# A nanobody against an archaeal iron-molybdenum cofactor protein

The site on this target, a dinitrogenase iron-molybdenum cofactor protein from Candidatus Altarchaeota, posed a problem of mixed chemistry. Its helices and loops presented aliphatic side chains among amides and carboxylates, so a binder had to cover hydrocarbon without stranding polar groups away from water. All structures and binding outcomes here came from computation, not measurement.

Target sequence: MKIVVSTTNGGLEDSVCPVFGRCQRHTVIECSENEIKDTYVEDNPGFAAGGGAGIRAAQFIIDKQVDAVISGNFGPNAAAVLTQAGVKMILYQGLVKDAVEKYLDGKLNSVDAPTVDDHFGRGRHGFGGRRGQTSWR

Starting nanobody: EVQLQASGGGLVQAGGSLRLSCAASRSIPGILIGGWYRQAPGKQRELVASILSNGKKNYPDSVKGRFAISRDNAENTVYLQMNSLKPEDTAVYYCNTINRDLEVFWGQGTQVTVSS

Backbone model:
């Protein structure tokens, strides 16, 4: 099982990032048998990109075949993509180590994105910007 | 303009099988995720299968082991094989595709009806 935690500097003693995609690094945690087996830190490609940070971070998560992501919050576009990709989203505020231990103990909430709007099926422009484009209600 | 066309729905007895197809009218560059959703009357649309660009497949517990998603890139088509169908599987089924720019393409629904 592979878990990613949004982090600034990275590591088990760092704090969970408040918003997915907006911190500099991902802390990658490999688990088996409800135990942490390996921990390493990677740059978040979304951080340096400016716009679309959450979306680029979500692409990274999908490409890494991650089972769960832990962050303080998720933007709606990132959440929708992660949900369709089958990635569990876990809300947590506090230390990375505490988040992972509680998750492995089954004590943290998994959240799902809302079902997408019934206005789909066209080529309406919205790349990168789609993540804020639900305002047409 | 890219259009997705979902087909293969119909009426089937419980325990039966159906194969849904979702064909794109032309190649979609940079596909990230393909997926199938369903919506029964009065219920919210729910994901029933997804396939990522790296080949990873995901299913909710309600269909796991009974449904299988696959993709044929040469034909620009995503399939949903539905086996051991139950009356609870009765719904309109929709396919979608999300590219790496997060542009979302939806197909029109195809009705699946499972009689007891």
């Amino acid at each position: 099982m592979k878990i990613v935690v949004s982090t600034t500097n990275g590591g088990l003693e760092d704090s969970v990032c408040p918003v997915f995609g907006r911190c500099q690094r991902h802390t990658v945690i490999e688990c088996s048998e409800n135990e942490i087996k390996d921990t390493y830190v990677e740059d978040n490609p979304g951080f340096a990109a400016g716009g679309g940070a959450g979306i680029r971070a979500a692409q990274f998560i999908i490409d890494k075949q991650v089972d769960a992501v832990i962050s303080g919050n998720f933007g709606p576009n990132a959440a929708a993509v992660l949900t369709q990709a089958g990635v569990k989203m876990i809300l947590y505020q506090g230390l990375v180590k505490d988040a992972v231990e509680k998750y492995l103990d089954g004590k943290l909430n998994s959240v799902d994105a809302p079902t997408v709007d019934d206005h789909f099926g066209r080529g309406r422009h919205g790349f990168g910007g789609r993540r804020g484009q639900t305002s047409w209600r | 303009e890219v259009q997705l066309q979902a087909s293969g729905g119909g009426l089937v007895q419980a325990g039966g099988s159906l194969r849904l197809s979702c064909a794109a009218s032309r190649s979609i560059p940079g596909i990230l995720i393909g997926g199938w959703y369903r919506q029964a009357p009065g219920k919210q649309r729910e994901l029933v299968a997804s396939i990522l660009s790296n080949g990873k497949k995901n299913y909710p517990d309600s269909v796991k082991g009974r449904f299988a998603i696959s993709r044929d890139n040469a034909e620009n088509t995503v399939y949903l094989q539905m086996n051991s169908l139950k009356p609870e599987d009765t719904a309109v089924y929709y396919c979608n595709t999300i590219n790496r720019d997060l542009e979302v393409f939806w197909g029109q629904g195809t009705q699946v009806t499972v009689s007891s």

Numbering is sequential along each chain and follows no antibody scheme. Initially, the nanobody's I33, Y37, L47, S50 and N96 surrounded target Q84, while CDR3 reached target I55, Q59, D63, V81 and F120. Each step mutated the best design so far, the template, and was compared with it. The modelled pose shifted in every variant that had a credible one, so contacts sometimes changed away from the mutation.

## CDR1 and CDR3 against the helices

Step 1 combined G34H in CDR1 with L102Y in CDR3, and predicted affinity was higher. Histidine, like the glycine before it, only grazed target Q84. Tyrosine kept the leucine's packing against target I55 and V81 and added both packing and a hydrogen bond with N77. A ring with a polar tip plausibly suited this mixed patch. Both mutations entered the template.

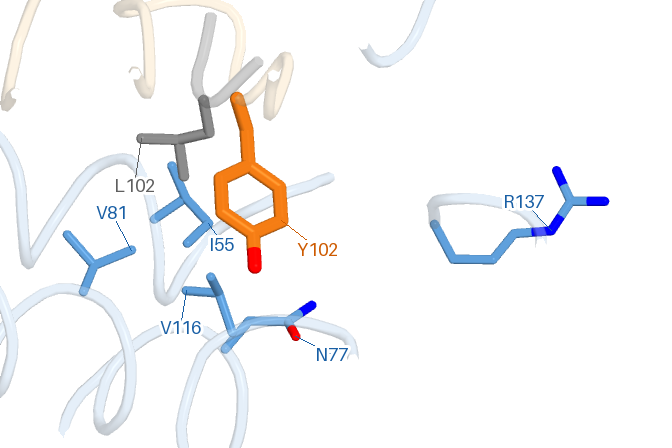
L102Y near target I55, N77 and V81, with the old side chain gray, the new one orange and target residues blue. Throughout, dashed lines are the polar contacts of just the one model drawn; only those that persist from model to model count as bonds in the text.

Step 2 made the reversion Y102L, which scored below the template. Leucine held only target I55, giving up N77 and V81, and binder R100 stopped packing against target Q59. Since H34 stayed in place, this isolated a contribution from the tyrosine, which was retained.

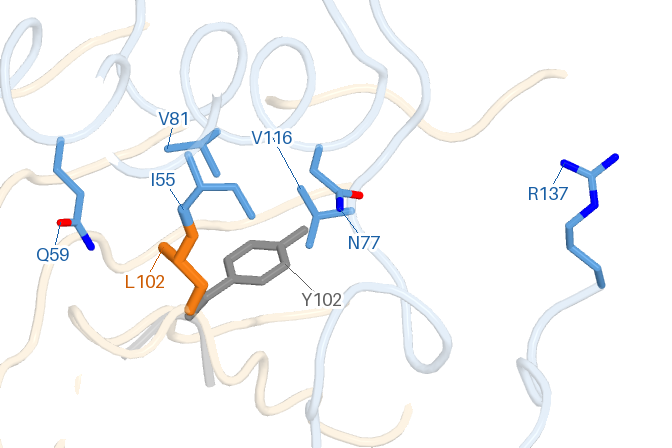
Y102L beside target I55, Q59, N77 and V81.

In step 3, P29R in CDR1 left predicted affinity about the same. Neither residue made lasting contact with the target, so the added charge apparently had nothing to act on. Proline stayed.

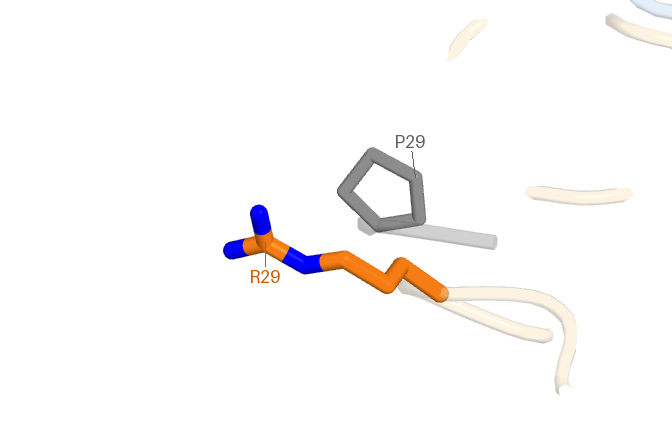
P29R, with no target residue near enough to be drawn.

Step 4 paired I33L with G35S in CDR1, and the predicted effect was strongly negative. No reliable complex emerged. In the template, I33 lay against target Q84 and A85, and G35 just brushed Q84. Either different branching at 33 or a new side chain at 35 could have disturbed that fit, and neither mutation was kept.

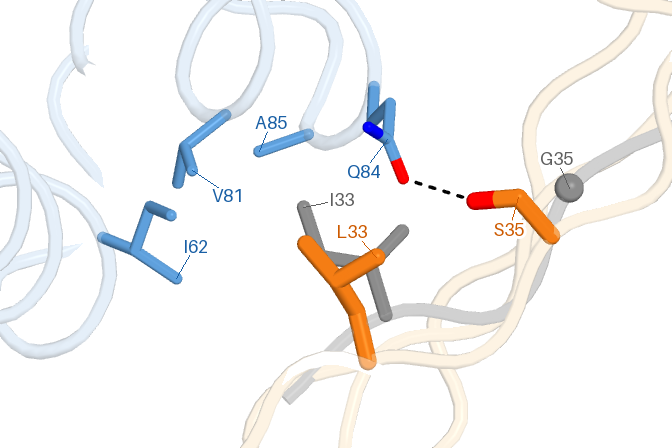
I33L and G35S with target I62, V81, Q84 and A85.

## CDR2 and the helix ends

Step 5 introduced L52I and N58F in CDR2, giving a design superior by the score. Residue 52 moved from target A85 to I62. At 58, asparagine's hydrogen bond to the backbone of target A85 gave way to a phenyl ring lying over A85 and G86, small residues that can leave room for a flat side chain.

Elsewhere, binder I98 gained target V81 and Y102 gained target A80, while L32 lost target I62 and R100 lost its polar links to target Q59 and D63. Better nonpolar packing may have outweighed those losses, though neither mutation could be credited alone. Both were carried forward.

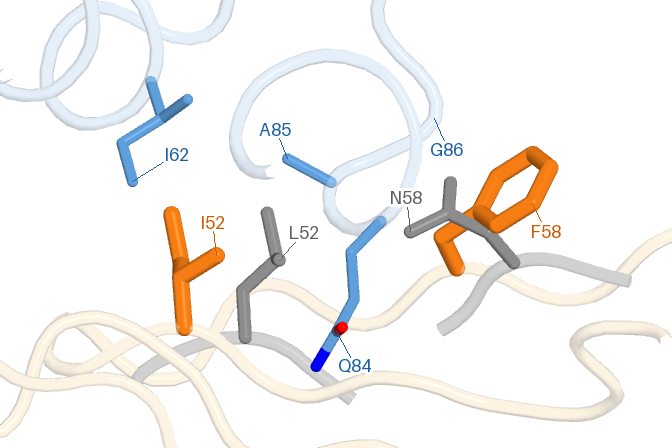
N58F and L52I with target I62, Q84, A85 and G86.

With N54R in CDR2, step 6 was more likely to bind, by the model. Asparagine had scarcely reached target I62 and D63. The longer arginine packed against D63, formed a salt bridge with it and hydrogen-bonded to its backbone. Binder K56 also paired with target D67, suggesting that positive charge suited this acidic edge.

Binder L32 recovered target I62, and R100 regained its backbone hydrogen bond to target Q59. The recent gains by I98 and Y102 disappeared, as did the contact of binder W106 with target F120. R54 joined the template.

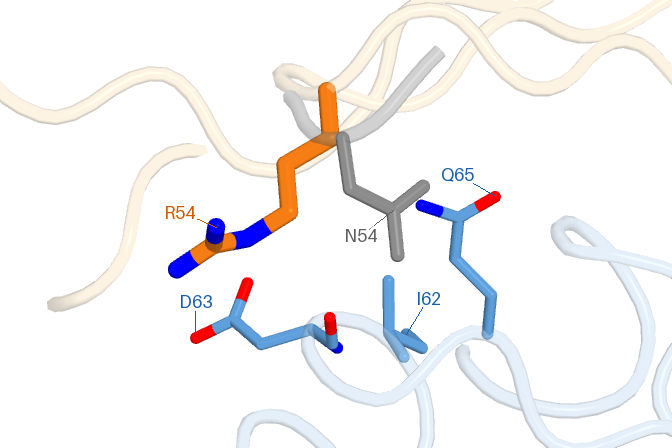
N54R beside target I62, D63 and Q65.

## Position 33 and the periphery

Step 7 tried I33L in CDR1 with K57T in CDR2, and the predicted effect was neutral. Leucine covered target Q84 and A85 as isoleucine had, although binder F58 slipped off A85. Neither lysine nor threonine at 57 engaged the target consistently. The template was unchanged.

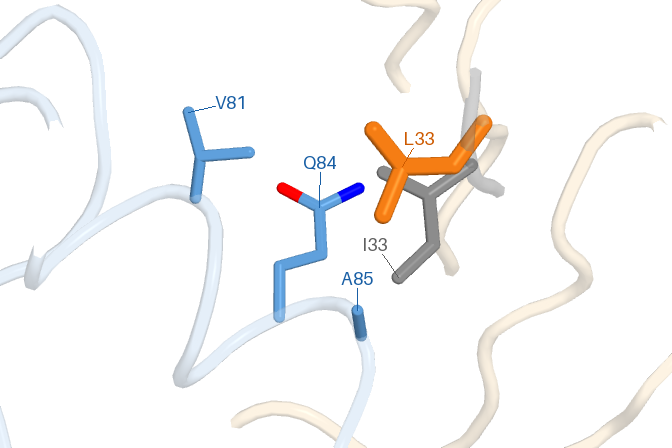
I33L against target V81, Q84 and A85.

Step 8 took I33L alone and scored level with the template, so isoleucine stayed. The contacts changed just as in step 7. Tolerance of leucine here pointed toward G35S as the trouble in step 4, with the caveat that the template had changed in between.

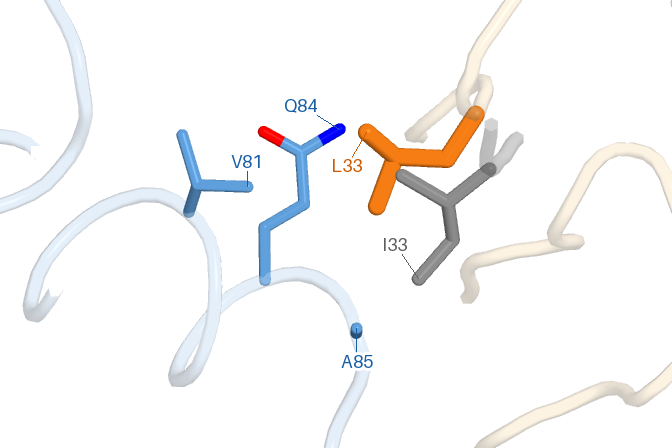
The I33L mutation with target V81, Q84 and A85 nearby.

For step 9, F105Y in CDR3 made no appreciable difference to predicted affinity. Neither ring settled against the target, which presumably left the new hydroxyl without a partner there. It was not adopted.

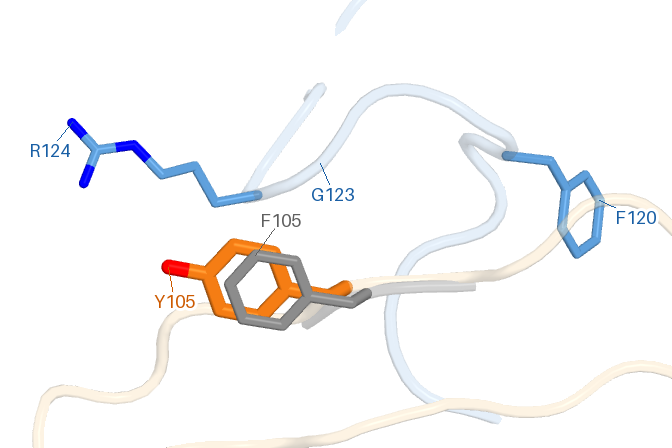
F105Y with target F120, G123 and R124.

## Around target I62, D63 and Q84

Step 10 combined I52L and R54G in CDR2 and scored far below the template. Leucine still touched target I62, exchanging Q65 for A85. Glycine, however, lost everything arginine had done at target D63, and binder R100 lost its backbone hydrogen bond to target Q59. Removing the arginine seemed the likelier cause, although the pair was not separated. Both were discarded.

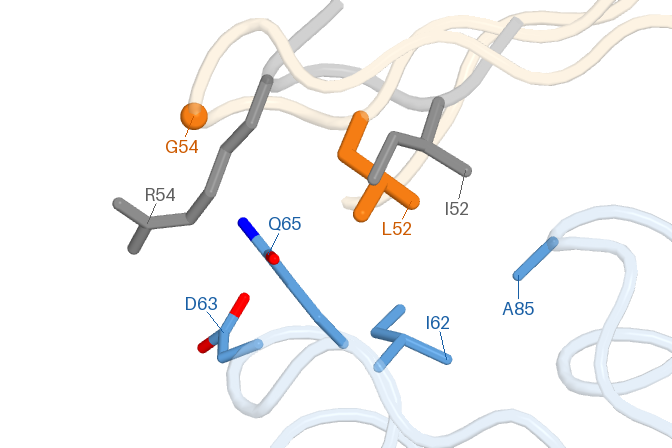
I52L and R54G with target I62, D63, Q65 and A85.

Step 11, S50R in CDR2 with D101Y in CDR3, was much less likely to bind, by the model, and was dropped. The nanobody could not be placed with confidence. S50 had nestled against target Q84 and hydrogen-bonded to its backbone, whereas D101 had only skimmed target Q59. Arginine was probably too large for the serine's place, but the tyrosine may have contributed.

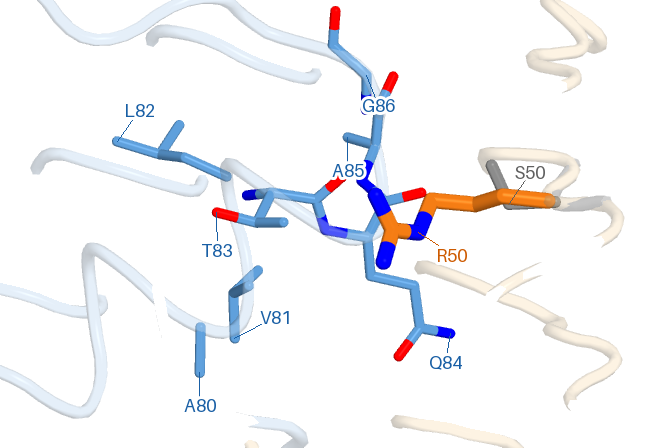
S50R laid onto the earlier design's pose, with target residues A80 through G86.

In step 12, the CDR3 mutations N96D and Y102F lowered predicted affinity. Aspartate preserved the hydrogen bond to target Q84. Phenylalanine preserved packing with target I55, N77 and V81 but had no hydroxyl to bond with N77. That missing bond was one reasonable explanation, and the cost of partly burying a charge at 96 was another. The template stood.

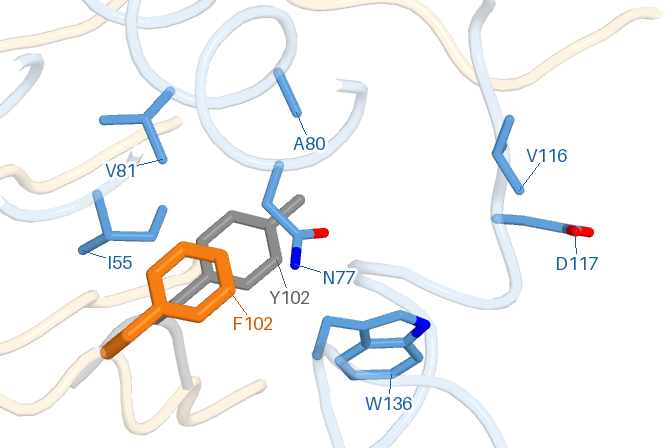
Y102F among target I55, N77, A80 and V81.

Step 13 put S50D and F58I into CDR2, and the result was far inferior by the score. It yielded no trustworthy pose and was set aside. Aspartate would ordinarily be unable to donate a hydrogen bond to the backbone of target Q84, as serine could. Isoleucine would also replace the flat ring over target A85 and G86 with a branched shape. Either might have spoiled the fit.

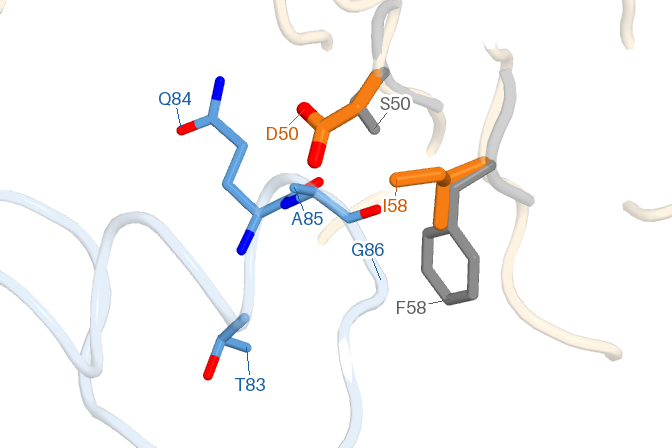
F58I and S50D laid onto the earlier design's pose, near target T83, Q84, A85 and G86.

## The CDRs and their flanking positions

Step 14 brought together L32G in CDR1 and I52P in CDR2, with a large negative predicted effect. No convincing binding mode remained. Both original side chains had covered target I62, with L32 also meeting target Q59 and I52 meeting target Q65. The mutations probably stripped away that cover and may also have reshaped the loops. Neither went forward.

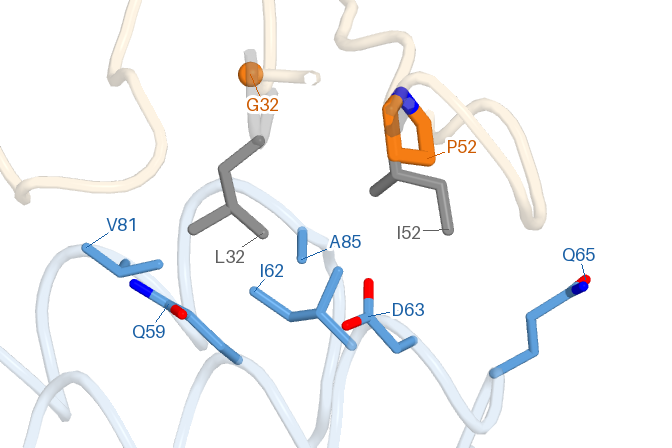
L32G and I52P laid onto the earlier design's pose, with target Q59, I62, D63 and Q65.

After G35L in CDR1 and D101S in CDR3, predicted affinity in step 15 was much lower. The complex became uncertain, and the template was kept. G35 and D101 had made only glancing contact with target Q84 and Q59, respectively, so lost contacts explained little. Taken with step 4, the result suggested that position 35 had little room for a side chain.

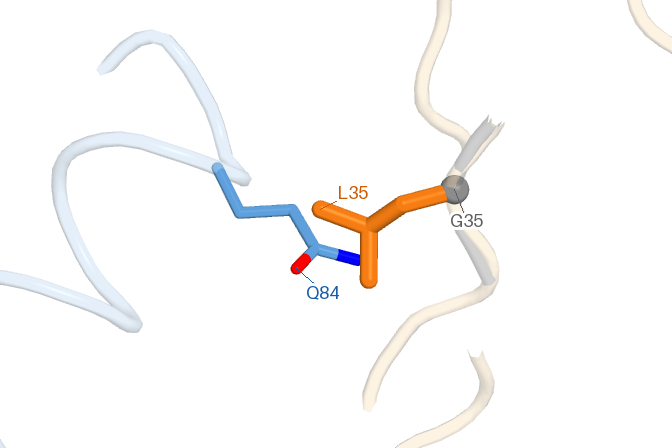
G35L laid onto the earlier design's pose beside target Q84.

Step 16 tested F105L in CDR3, which scored below the template and was not retained. Leucine actually picked up target T134, S135 and W136, near the C terminus, where phenylalanine had no stable partner. The contacts did not explain the decline. Since tyrosine had been tolerated, an aromatic ring may have helped support the nanobody's own loop.

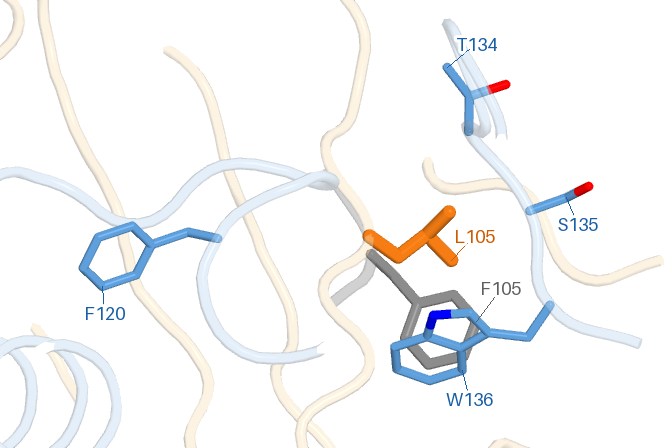
F105L with target F120, T134, S135 and W136.

The CDR1 mutations of step 17, L32Y and I33V, made binding much less likely, by the model. No dependable pose was found, and both were rejected. Tyrosine may have crowded the leucine's place against target Q59 and I62, while the shorter valine may have covered target Q84 and A85 less well.

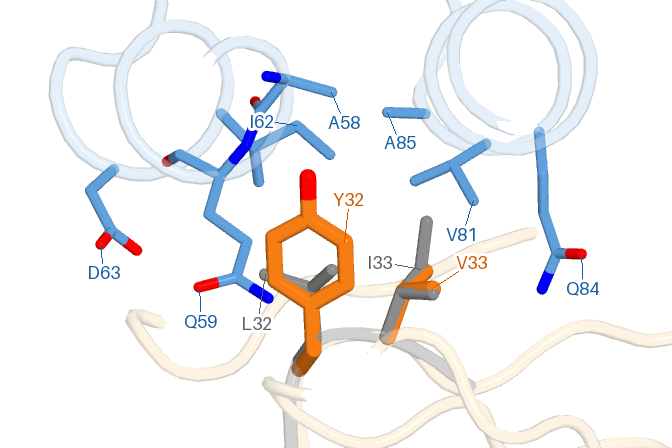
L32Y and I33V laid onto the earlier design's pose, with target Q59, I62, Q84 and A85.

Step 18 changed CDR2 with S50P and S53T, and scored far below the template, which remained in place. The prediction gave no well-defined complex. Proline removed the hydroxyl beside target Q84 and constrained the nanobody's backbone, making it a stronger suspect than the modest change at 53, which had hardly touched target D63. Still, S50 was never mutated alone.

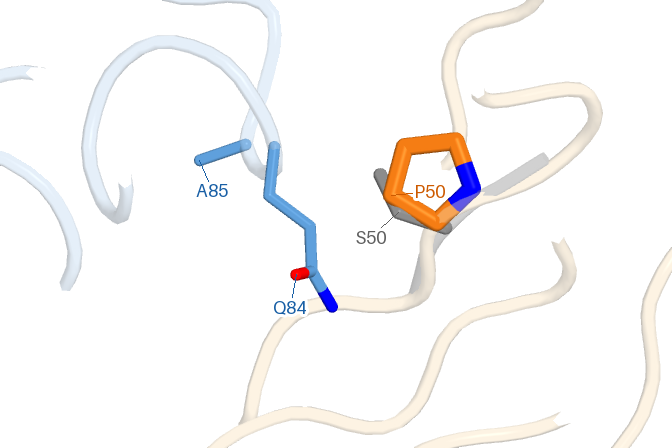
S50P laid onto the earlier design's pose near target Q84 and A85.

## The interface as a whole

The best design was the template from step 6, carrying G34H, L52I, N54R, N58F and L102Y. Its predicted affinity was far higher than that of the starting nanobody, and its interface was modelled with confidence.

Final nanobody: EVQLQASGGGLVQAGGSLRLSCAASRSIPGILIHGWYRQAPGKQRELVASIISRGKKFYPDSVKGRFAISRDNAENTVYLQMNSLKPEDTAVYYCNTINRDYEVFWGQGTQVTVSS

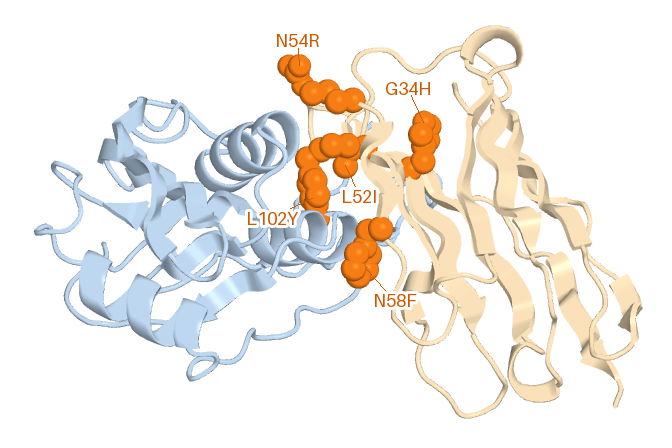
The whole final complex, with the target pale blue, the binder pale orange and side chains that differ from the start as orange spheres.

The predictions favored a close fit around target Q84, with hydrogen bonds from binder Y37, S50 and N96 and aliphatic packing from L47 and either isoleucine or leucine at 33. The clearest single preferences were tyrosine at 102, spanning target I55, N77 and V81, and arginine at 54, facing target D63. Binder R100 also paired with D63 in the final model, and K56 with target D67. Aliphatic residues at 32 and 52 covered target I62, and a ring at 58 covered target A85 and G86, although I52 and F58 were favored only as a pair. The value of H34 remained unresolved.

The predictions disfavored leucine at 102 or 105, and aspartate at 96 combined with phenylalanine at 102. The largest penalties all came from double mutations, so their causes were inferred. They argued against adding a side chain at 35, putting charge or proline at 50, replacing L32 with something much smaller or larger, or removing the arginine that faced target D63.